Side-chain replacements in a minibinder for a Myxococcia DUF385 protein

A phenylalanine in a loop between two helical stretches was the most distinctive residue of the site examined on the target, a DUF385 domain-containing protein from Myxococcia. All structures and binding effects described here were computed, not measured.

Target sequence: MDADWIMTRLNPLVTLVLRSPLHFPLSLGLMLLTVTGRRSGRRYTIPVGYQRRGNCLLVLVSKARRKRWWRNYIDPGPVELRVRGRTVCGEARCVPCGGKEFREAFESTFQRQPGLGRQFGISYDRRAGLTGEQLKKIAEDGAVVKITLAPAPPHGR

Starting minibinder, 86 residues: SGFFKNVNPLGPLLLILAALLKAKGDEEEFEEVEKEFYKFARENNMSPEFAKKKMDIVKSAKSLLEALIELNKAFMEEYEKEMAAQ

The two are predicted to dock like this:
């Protein structure tokens, strides 16, 4: 029984906890992402890992060929998030695969968390950085979604 | 320099704790997951005291809700200590 199978079975519990007052510490590394399907119009919510970069959040998608949700953001589109106990809106877009922005998203993340490289099939070395060959391997089954957060509404509105 | 500074291991840690809570009716399964928990703890620079506190909460909790409440309290306390040490 691998970790992906366990995650699938625990997604309903993870979702419940992230919506609850008991979301910490899970909410430090996971958020809820609500997507409106472009064809169906149906809304669905998934737990995803994220990395904060100022007013933006990065979602590094492993096993991207098996996942459909990120493809809704090849063109920019709205997204609703549950982040650290708060519901916020943002605009999500896919970062072009294999380019400079794509590489920087992975490089900055792996510098902080080199062990995460194994999720993308590479062994990251902080001194060497991300090689061209490693980037190609990541691009085969990885994606990056960048989310720009909407400003928080003023109090009393 | 602390566990919460690098959030990479937090997701897997919480999955292992959830698996322990699920396995509480099955001594063999629980013991196998307990071994994985302590292996994970060693590999991710968790202090023995930090790891043991979470295991003690799992073992002593009388319900899933009690375990979630007590785990939340314990993680919040450790987070506040880590932030104060900066």
């Amino acid at each position: 029984m691998d970790a992906d199978w366990i995650m699938t079975r625990l997604n309903p519990l993870v979702t419940l906890v992230l919506r609850s007052p008991l979301h910490f510490p899970l909410s430090l590394g996971l958020m809820l992402l609500t997507v409106t399907g472009r064809r169906s119009g149906r809304r669905y919510t998934i737990p995803v890992g994220y990395q904060r970069r100022g007013n933006c959040l990065l979602v590094l998608v492993s096993k991207a060929r098996r996942k459909r949700w990120w493809r809704n953001y090849i063109d920019p589109g709205p997204v609703e998030l549950r982040v650290r106990g708060r519901t916020v809106c943002g605009e999500a877009r896919c970062v072009p695969c294999g380019g400079k922005e794509f590489r920087e998203a992975f490089e900055s993340t792996f510098q902080r968390q080199p062990g995460l490289g194994r999720q993308f099939g590479i062994s990251y070395d902080r001194r060497a950085g991300l090689t061209g060959e490693q980037l190609k391997k990541i691009a085969e089954d990885g994606a990056v979604v960048k989310i720009t957060l909407a400003p928080a509404p003023p109090h009393g509105r | 320099s602390g566990f919460f500074k690098n959030v990479n291991p937090l997701g897997p840690l919480l999955l292992i704790l959830a698996a322990l809570l699920k396995a509480k009716g099955d001594e063999e399964e629980f013991e196998e997951v307990e071994k994985e928990f302590y292996k994970f703890a060693r590999e991710n620079n968790m202090s023995p005291e930090f790891a043991k506190k979470k295991m003690d909460i799992v073992k002593s909790a009388k319900s899933l809700l009690e375990a979630l409440i007590e785990l939340n309290k314990a993680f919040m306390e450790e987070y506040e200590k880590e932030m104060a040490a900066q």

Each step modified the reference, meaning the best design so far. The first reference was the starting design, which could not be placed reliably on the target.

Step 1 put threonine in place of binder Asn8, in a loop, and arginine in place of Leu15, in helix 1. Computed binding went down. Neither design had a dependable pose to explain why.

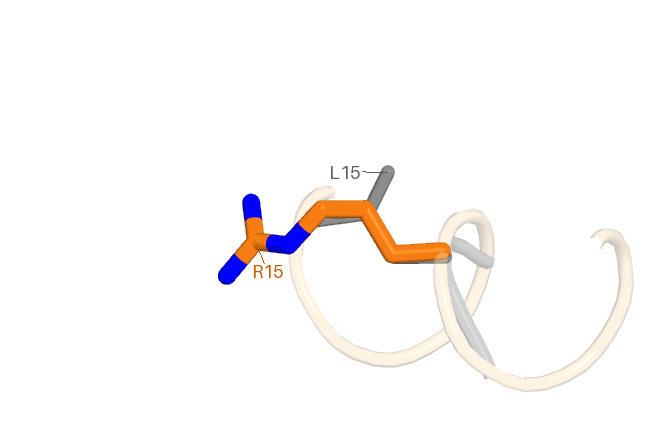
Arginine in place of binder Leu15, with the old binder overlaid on the new pose (old side chain gray, new orange; target residues, blue elsewhere, are too distant to draw). These views use one predicted model apiece and draw its polar contacts as dashes; a bond that most other predictions lack is treated as absent in the text.

Step 2 tried lysine in place of Ile69, in binder helix 4. Predicted affinity stayed about the same, and the placement remained uncertain.

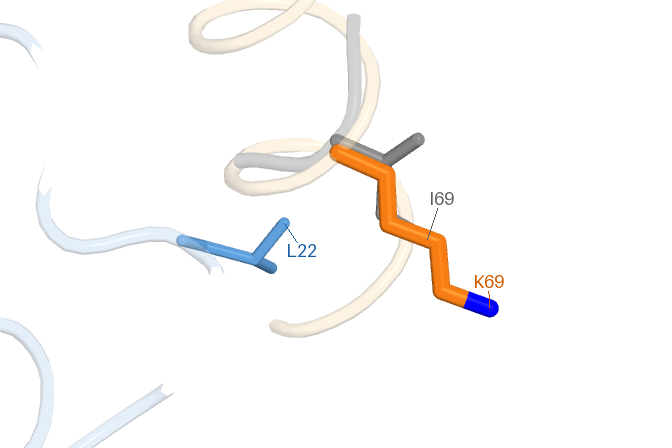
Lysine in place of binder Ile69, with target Leu22.

In step 3, binder helix 1 received isoleucine in place of Leu14 and methionine in place of Leu15. These hydrophobic exchanges left computed binding essentially unchanged and the pose unresolved.

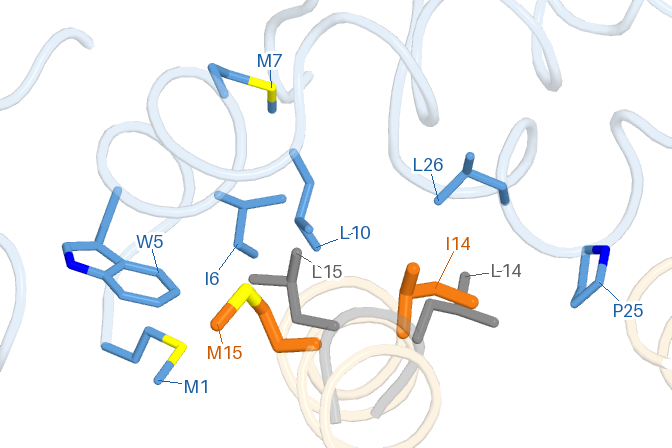
Isoleucine and methionine in place of binder Leu14 and Leu15, with target residues including Ile6, Met7 and Leu10.

Step 4 combined isoleucine in place of binder loop residue Val7 with valine in place of Ile69. Expected affinity held level, again without a trustworthy pose.

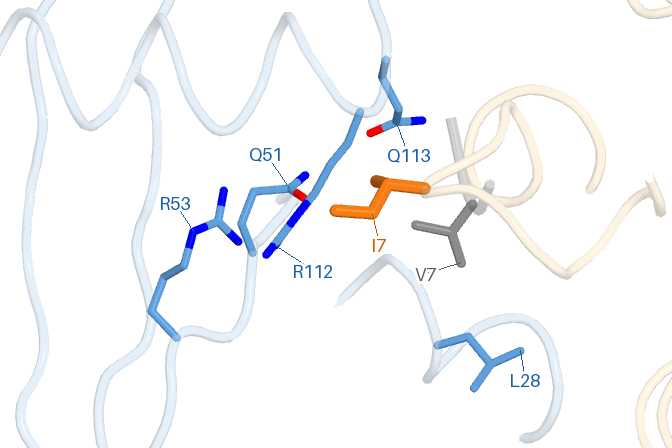
Isoleucine in place of binder Val7, with target residues including Leu28, Arg112 and Gln113.

Step 5 introduced tyrosine in place of Asn6, in the same binder loop. Computed binding went up sharply, and this design became the reference. The binder now had a defined pose, but its Tyr6 made no consistent target contact, so direct interactions did not explain the gain.

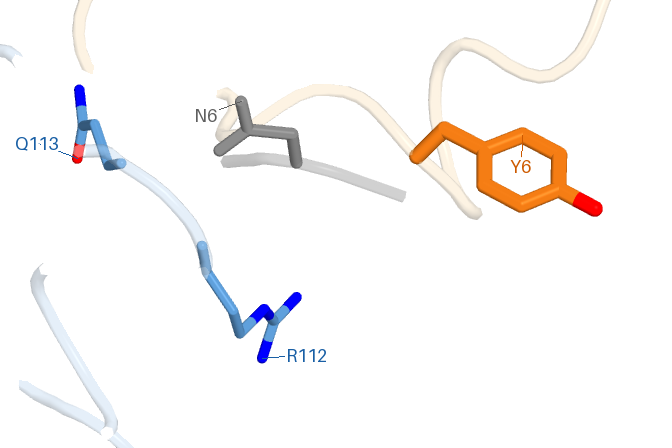
Tyrosine in place of binder Asn6, with target Arg112 and Gln113.

Step 6 put lysine in place of binder Pro9, which began helix 1 and grazed target Leu28 and Gly29. The replacement was expected to reduce affinity greatly. The defined pose disappeared, perhaps because proline's rigid ring had organized the junction of loop and helix.

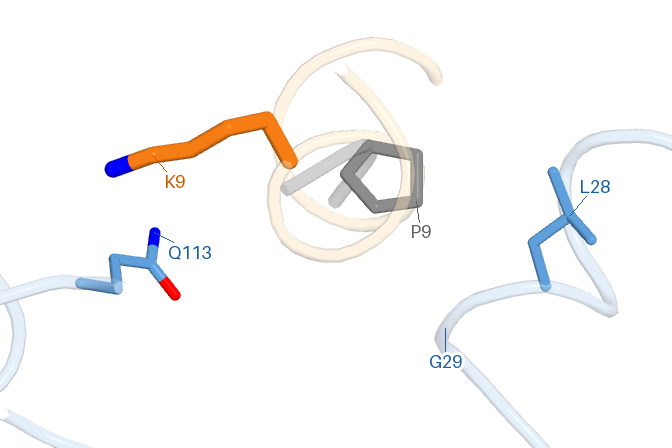
Lysine in place of binder Pro9, overlaid on the earlier pose, with target Leu28, Gly29 and Gln113.

Step 7 gave binder helix 1 phenylalanine in place of Leu14 and histidine in place of Leu21. Both leucines lay against target Leu10, and the latter also met target Leu13. Computed binding went far down, and no reliable pose remained. Added bulk or added polarity could have disturbed this aliphatic contact.

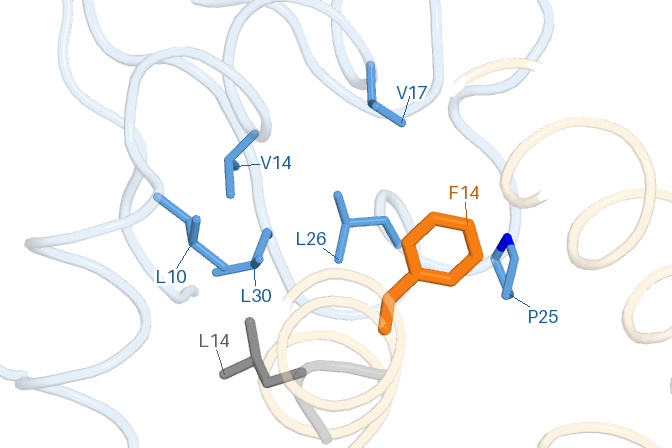
Phenylalanine in place of binder Leu14, with target residues including Leu10, Val14 and Leu26.

Step 8 tested phenylalanine in place of binder Leu17, a helix 1 residue resting against target Leu13 and Leu26. Predicted affinity fell steeply. The placement became uncertain, suggesting that a rigid ring fitted poorly among these leucines.

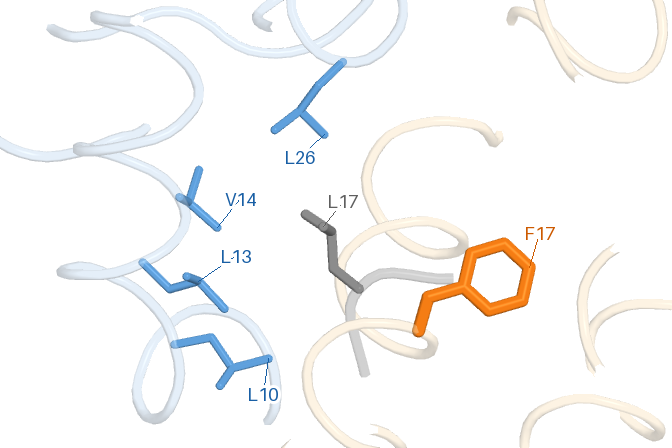
Phenylalanine in place of binder Leu17, with target Leu10, Leu13, Val14 and Leu26.

Step 9 put tyrosine in place of Phe75, which reached from binder helix 4 to target Phe24 and Pro25. Computed binding went up by a large margin, and the replacement was kept. Tyrosine had the same partners, but the pose shifted. Binder Phe3 and Val7 took over target Leu28 from binder Phe4, Val7 also reached target Gln113, and helix 1 gave up contacts with target Pro25 and Leu30. The gain may have reflected this repositioning, since no hydrogen bond from the new hydroxyl appeared at the interface.

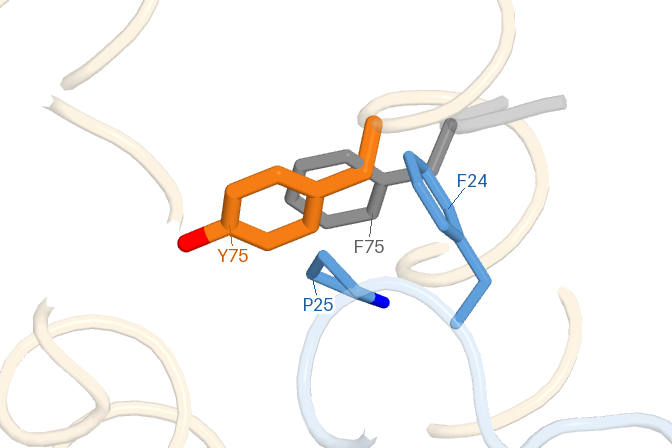
Tyrosine in place of binder Phe75, with target Phe24 and Pro25.

Step 10 paired tyrosine in place of binder Val7, which touched target Leu28 and Gln113, with alanine in place of binder Pro12, which touched target Pro25. The pair was expected to enhance affinity, and both were carried forward. Tyr7 lay across target Pro25, Leu28 and Gly29 and hydrogen-bonded to the Pro25 backbone, while its own backbone bonded to target Gln113. Ala12 only brushed target Pro25 and Leu26. Binder Phe4, Tyr6 and Pro9 gained contacts with target Leu28, Arg112 and Gly29, respectively, although some packing elsewhere was lost. Tyrosine may have anchored the loop, and removing a proline may have steadied helix 1, but the effects were not separated.

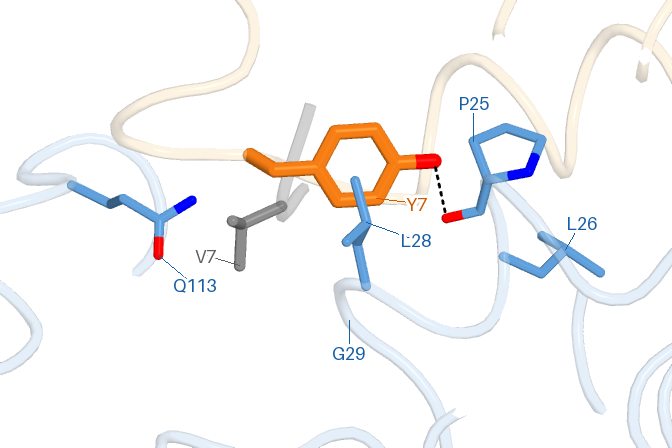
Tyrosine in place of binder Val7, with target Pro25, Leu26, Leu28, Gly29 and Gln113.

Step 11 used tryptophan in place of binder Ile16, which contacted target Leu13 and Leu26 from helix 1, and isoleucine in place of binder Glu36, which met target Met1 from helix 2. Computed binding went down markedly. Trp16 additionally reached target Val14 and Val17, and Ile36 stayed on Met1. However, the salt bridge from binder Glu29 to target Arg9 broke, and binder Leu17 and Leu64 parted from target Leu10 and Leu13. The large indole may have wedged the helices apart.

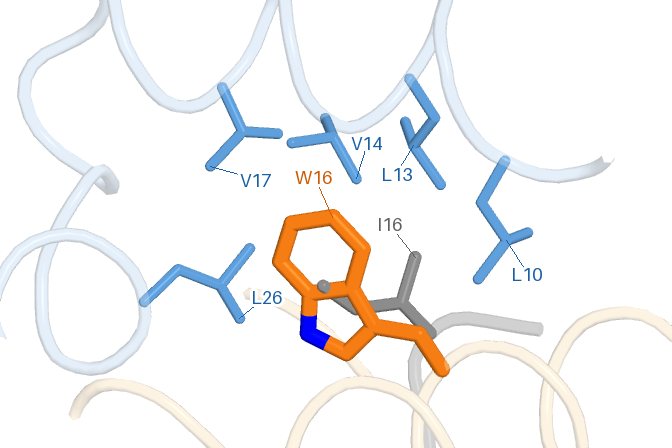
Tryptophan in place of binder Ile16, with target residues including Leu13, Val14, Val17 and Leu26.

Step 12 restored phenylalanine in place of binder Tyr75, which sat against target Phe24 and Pro25. Predicted affinity hardly moved, and the reference kept tyrosine. Phenylalanine made the same contacts, so the hydroxyl seemed dispensable here, possibly because the replacements of step 10 now held the pose.

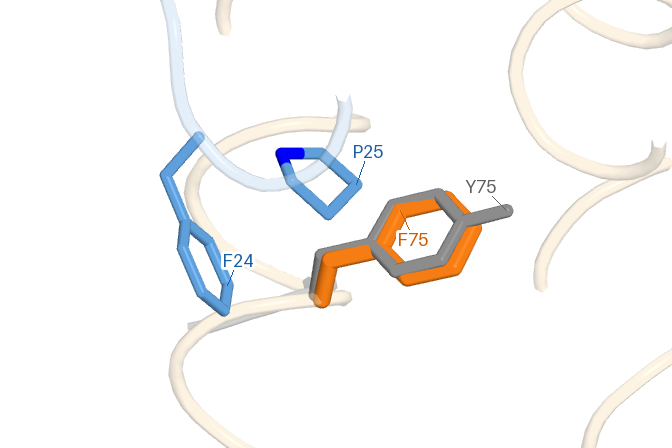
Phenylalanine in place of binder Tyr75, with target Phe24 and Pro25.

Step 13 put leucine in place of binder Val33, a helix 2 neighbor of target Met1, and isoleucine in place of binder Asn72, in helix 4. The asparagine touched target Leu22 and hydrogen-bonded to the backbone of target Phe24. Together the replacements were expected to reduce affinity substantially. Both positions kept their packing partners, but isoleucine could not form the hydrogen bond. The salt bridge to target Arg9 also vanished, as did contacts from binder Leu64 and Ile69. Losing the backbone bond was a plausible cause, though the larger Leu33 may have contributed.

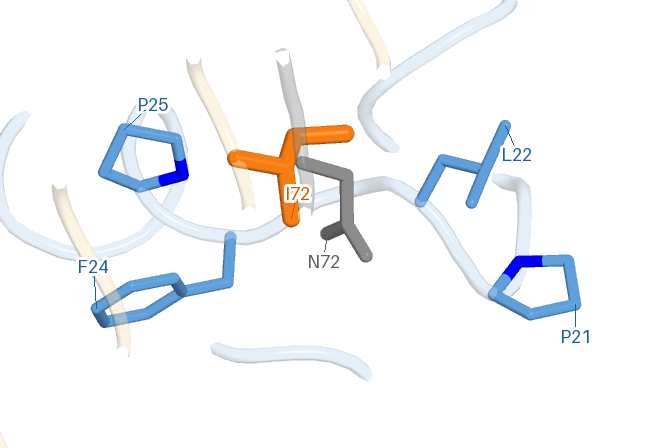
Isoleucine in place of binder Asn72, with target Pro21, Leu22, Phe24 and Pro25.

In step 14, the binder received leucine in place of loop residue Phe4 and alanine in place of Leu14, which had contacted target Leu28 and Ile6, respectively. Computed binding went down. Leu4 found no stable partner, Ala14 met target Met1 instead, and binder Phe3 moved onto target Phe24 and Leu28. The rearrangement apparently did not make up for the smaller hydrophobic side chains.

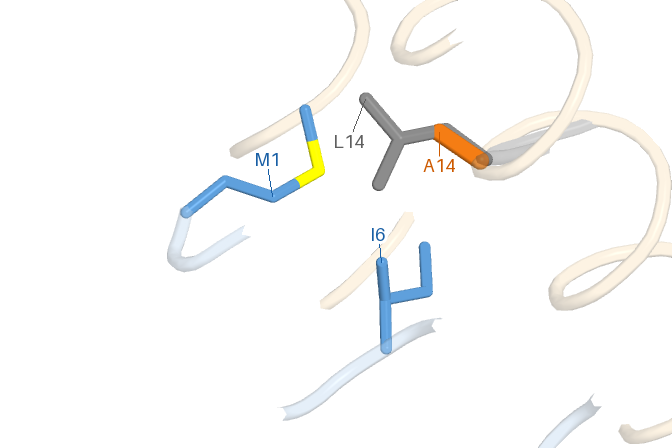
Alanine in place of binder Leu14, with target Met1 and Ile6.

Step 15 altered binder helix 4 with serine in place of Leu64, which adjoined target Leu13, and tryptophan in place of Tyr75, which covered target Phe24 and Pro25. A large drop in predicted affinity followed. Ser64 made no lasting contact, Trp75 retained only Pro25, and binder Tyr6, Tyr7 and Ile69 each lost some packing. The missing leucine, the oversized ring or both could have loosened the fit.

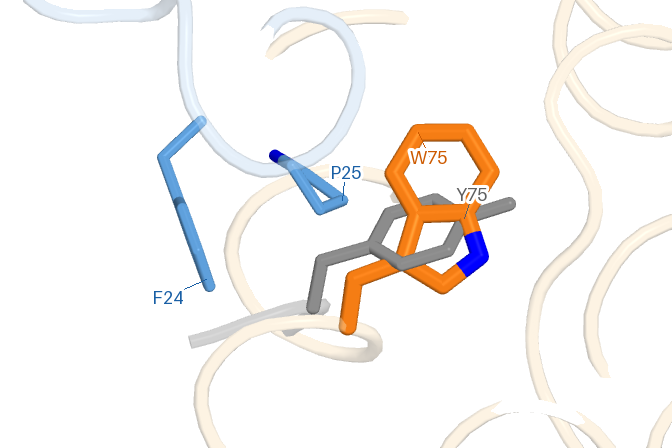
Tryptophan in place of binder Tyr75, with target Phe24 and Pro25.

Step 16 tried glutamine in place of binder Tyr6, which by then lay against target Arg112 and bonded through its backbone to target Gln113. This was expected to reduce affinity. Gln6 held no persistent contact, binder Tyr7 lost its bond to Gln113, and binder Phe4 ceded target Leu28 to Phe3. Together with step 5, this suggested that an aromatic ring positioned the loop better than either amide.

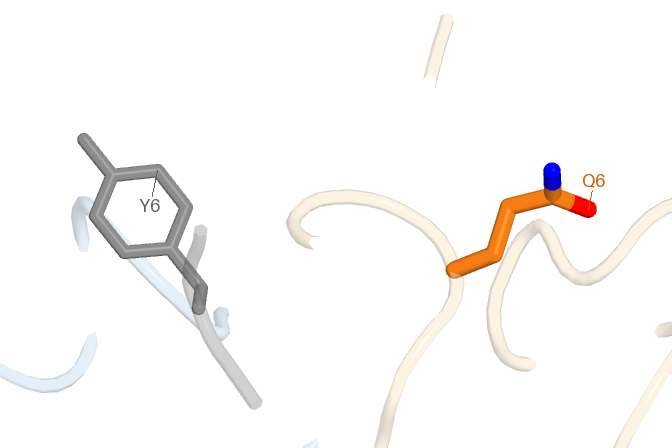
Glutamine in place of binder Tyr6, with the old binder overlaid on the new pose and no target residue near enough to draw.

The best design came from step 10. It carried tyrosine in place of Asn6, Val7 and Phe75, and alanine in place of Pro12. Its interface was predicted with confidence, and its computed binding was far above that of the start.

Final sequence: SGFFKYYNPLGALLLILAALLKAKGDEEEFEEVEKEFYKFARENNMSPEFAKKKMDIVKSAKSLLEALIELNKAYMEEYEKEMAAQ

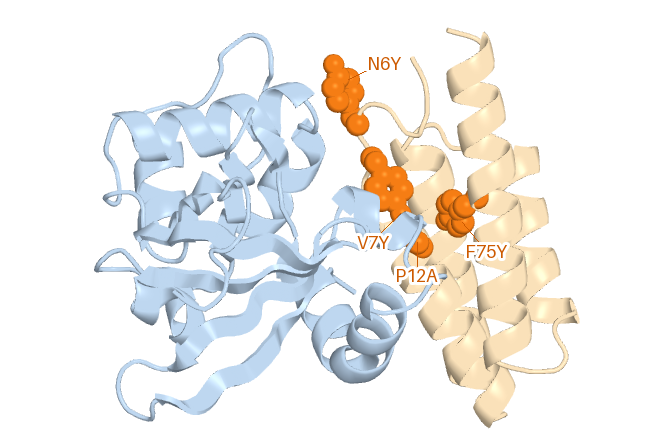
The final complex, with the target pale blue, the binder pale orange and side chains that differ from the start as orange spheres.

Overall, the predictions favored an aliphatic center with aromatic and polar contacts around it. Binder Leu13, Leu14, Ile16, Leu17 and Leu64 covered target Ile6, Met7, Leu10, Leu13, Leu26 and Leu30. Binder Phe4, Tyr6, Tyr7 and Pro9 suited the patch around target Leu28, Gly29, Arg112 and Gln113. Target Phe24 accepted tyrosine or phenylalanine at binder position 75, alongside binder Met76 and Tyr79. The favored polar contacts joined binder Tyr7 and Asn72 to the target backbone, the binder loop backbone to target Gln113, and binder Glu29 to target Arg9.

In the binder, the predictions disfavored an amide at position 6, lysine at 9 and phenylalanine at 17. Paired replacements argued less directly against bulky rings at 14 and 16, tryptophan at 75, smaller side chains at 4, 14 and 64, and removing the hydrogen-bonding group at 72.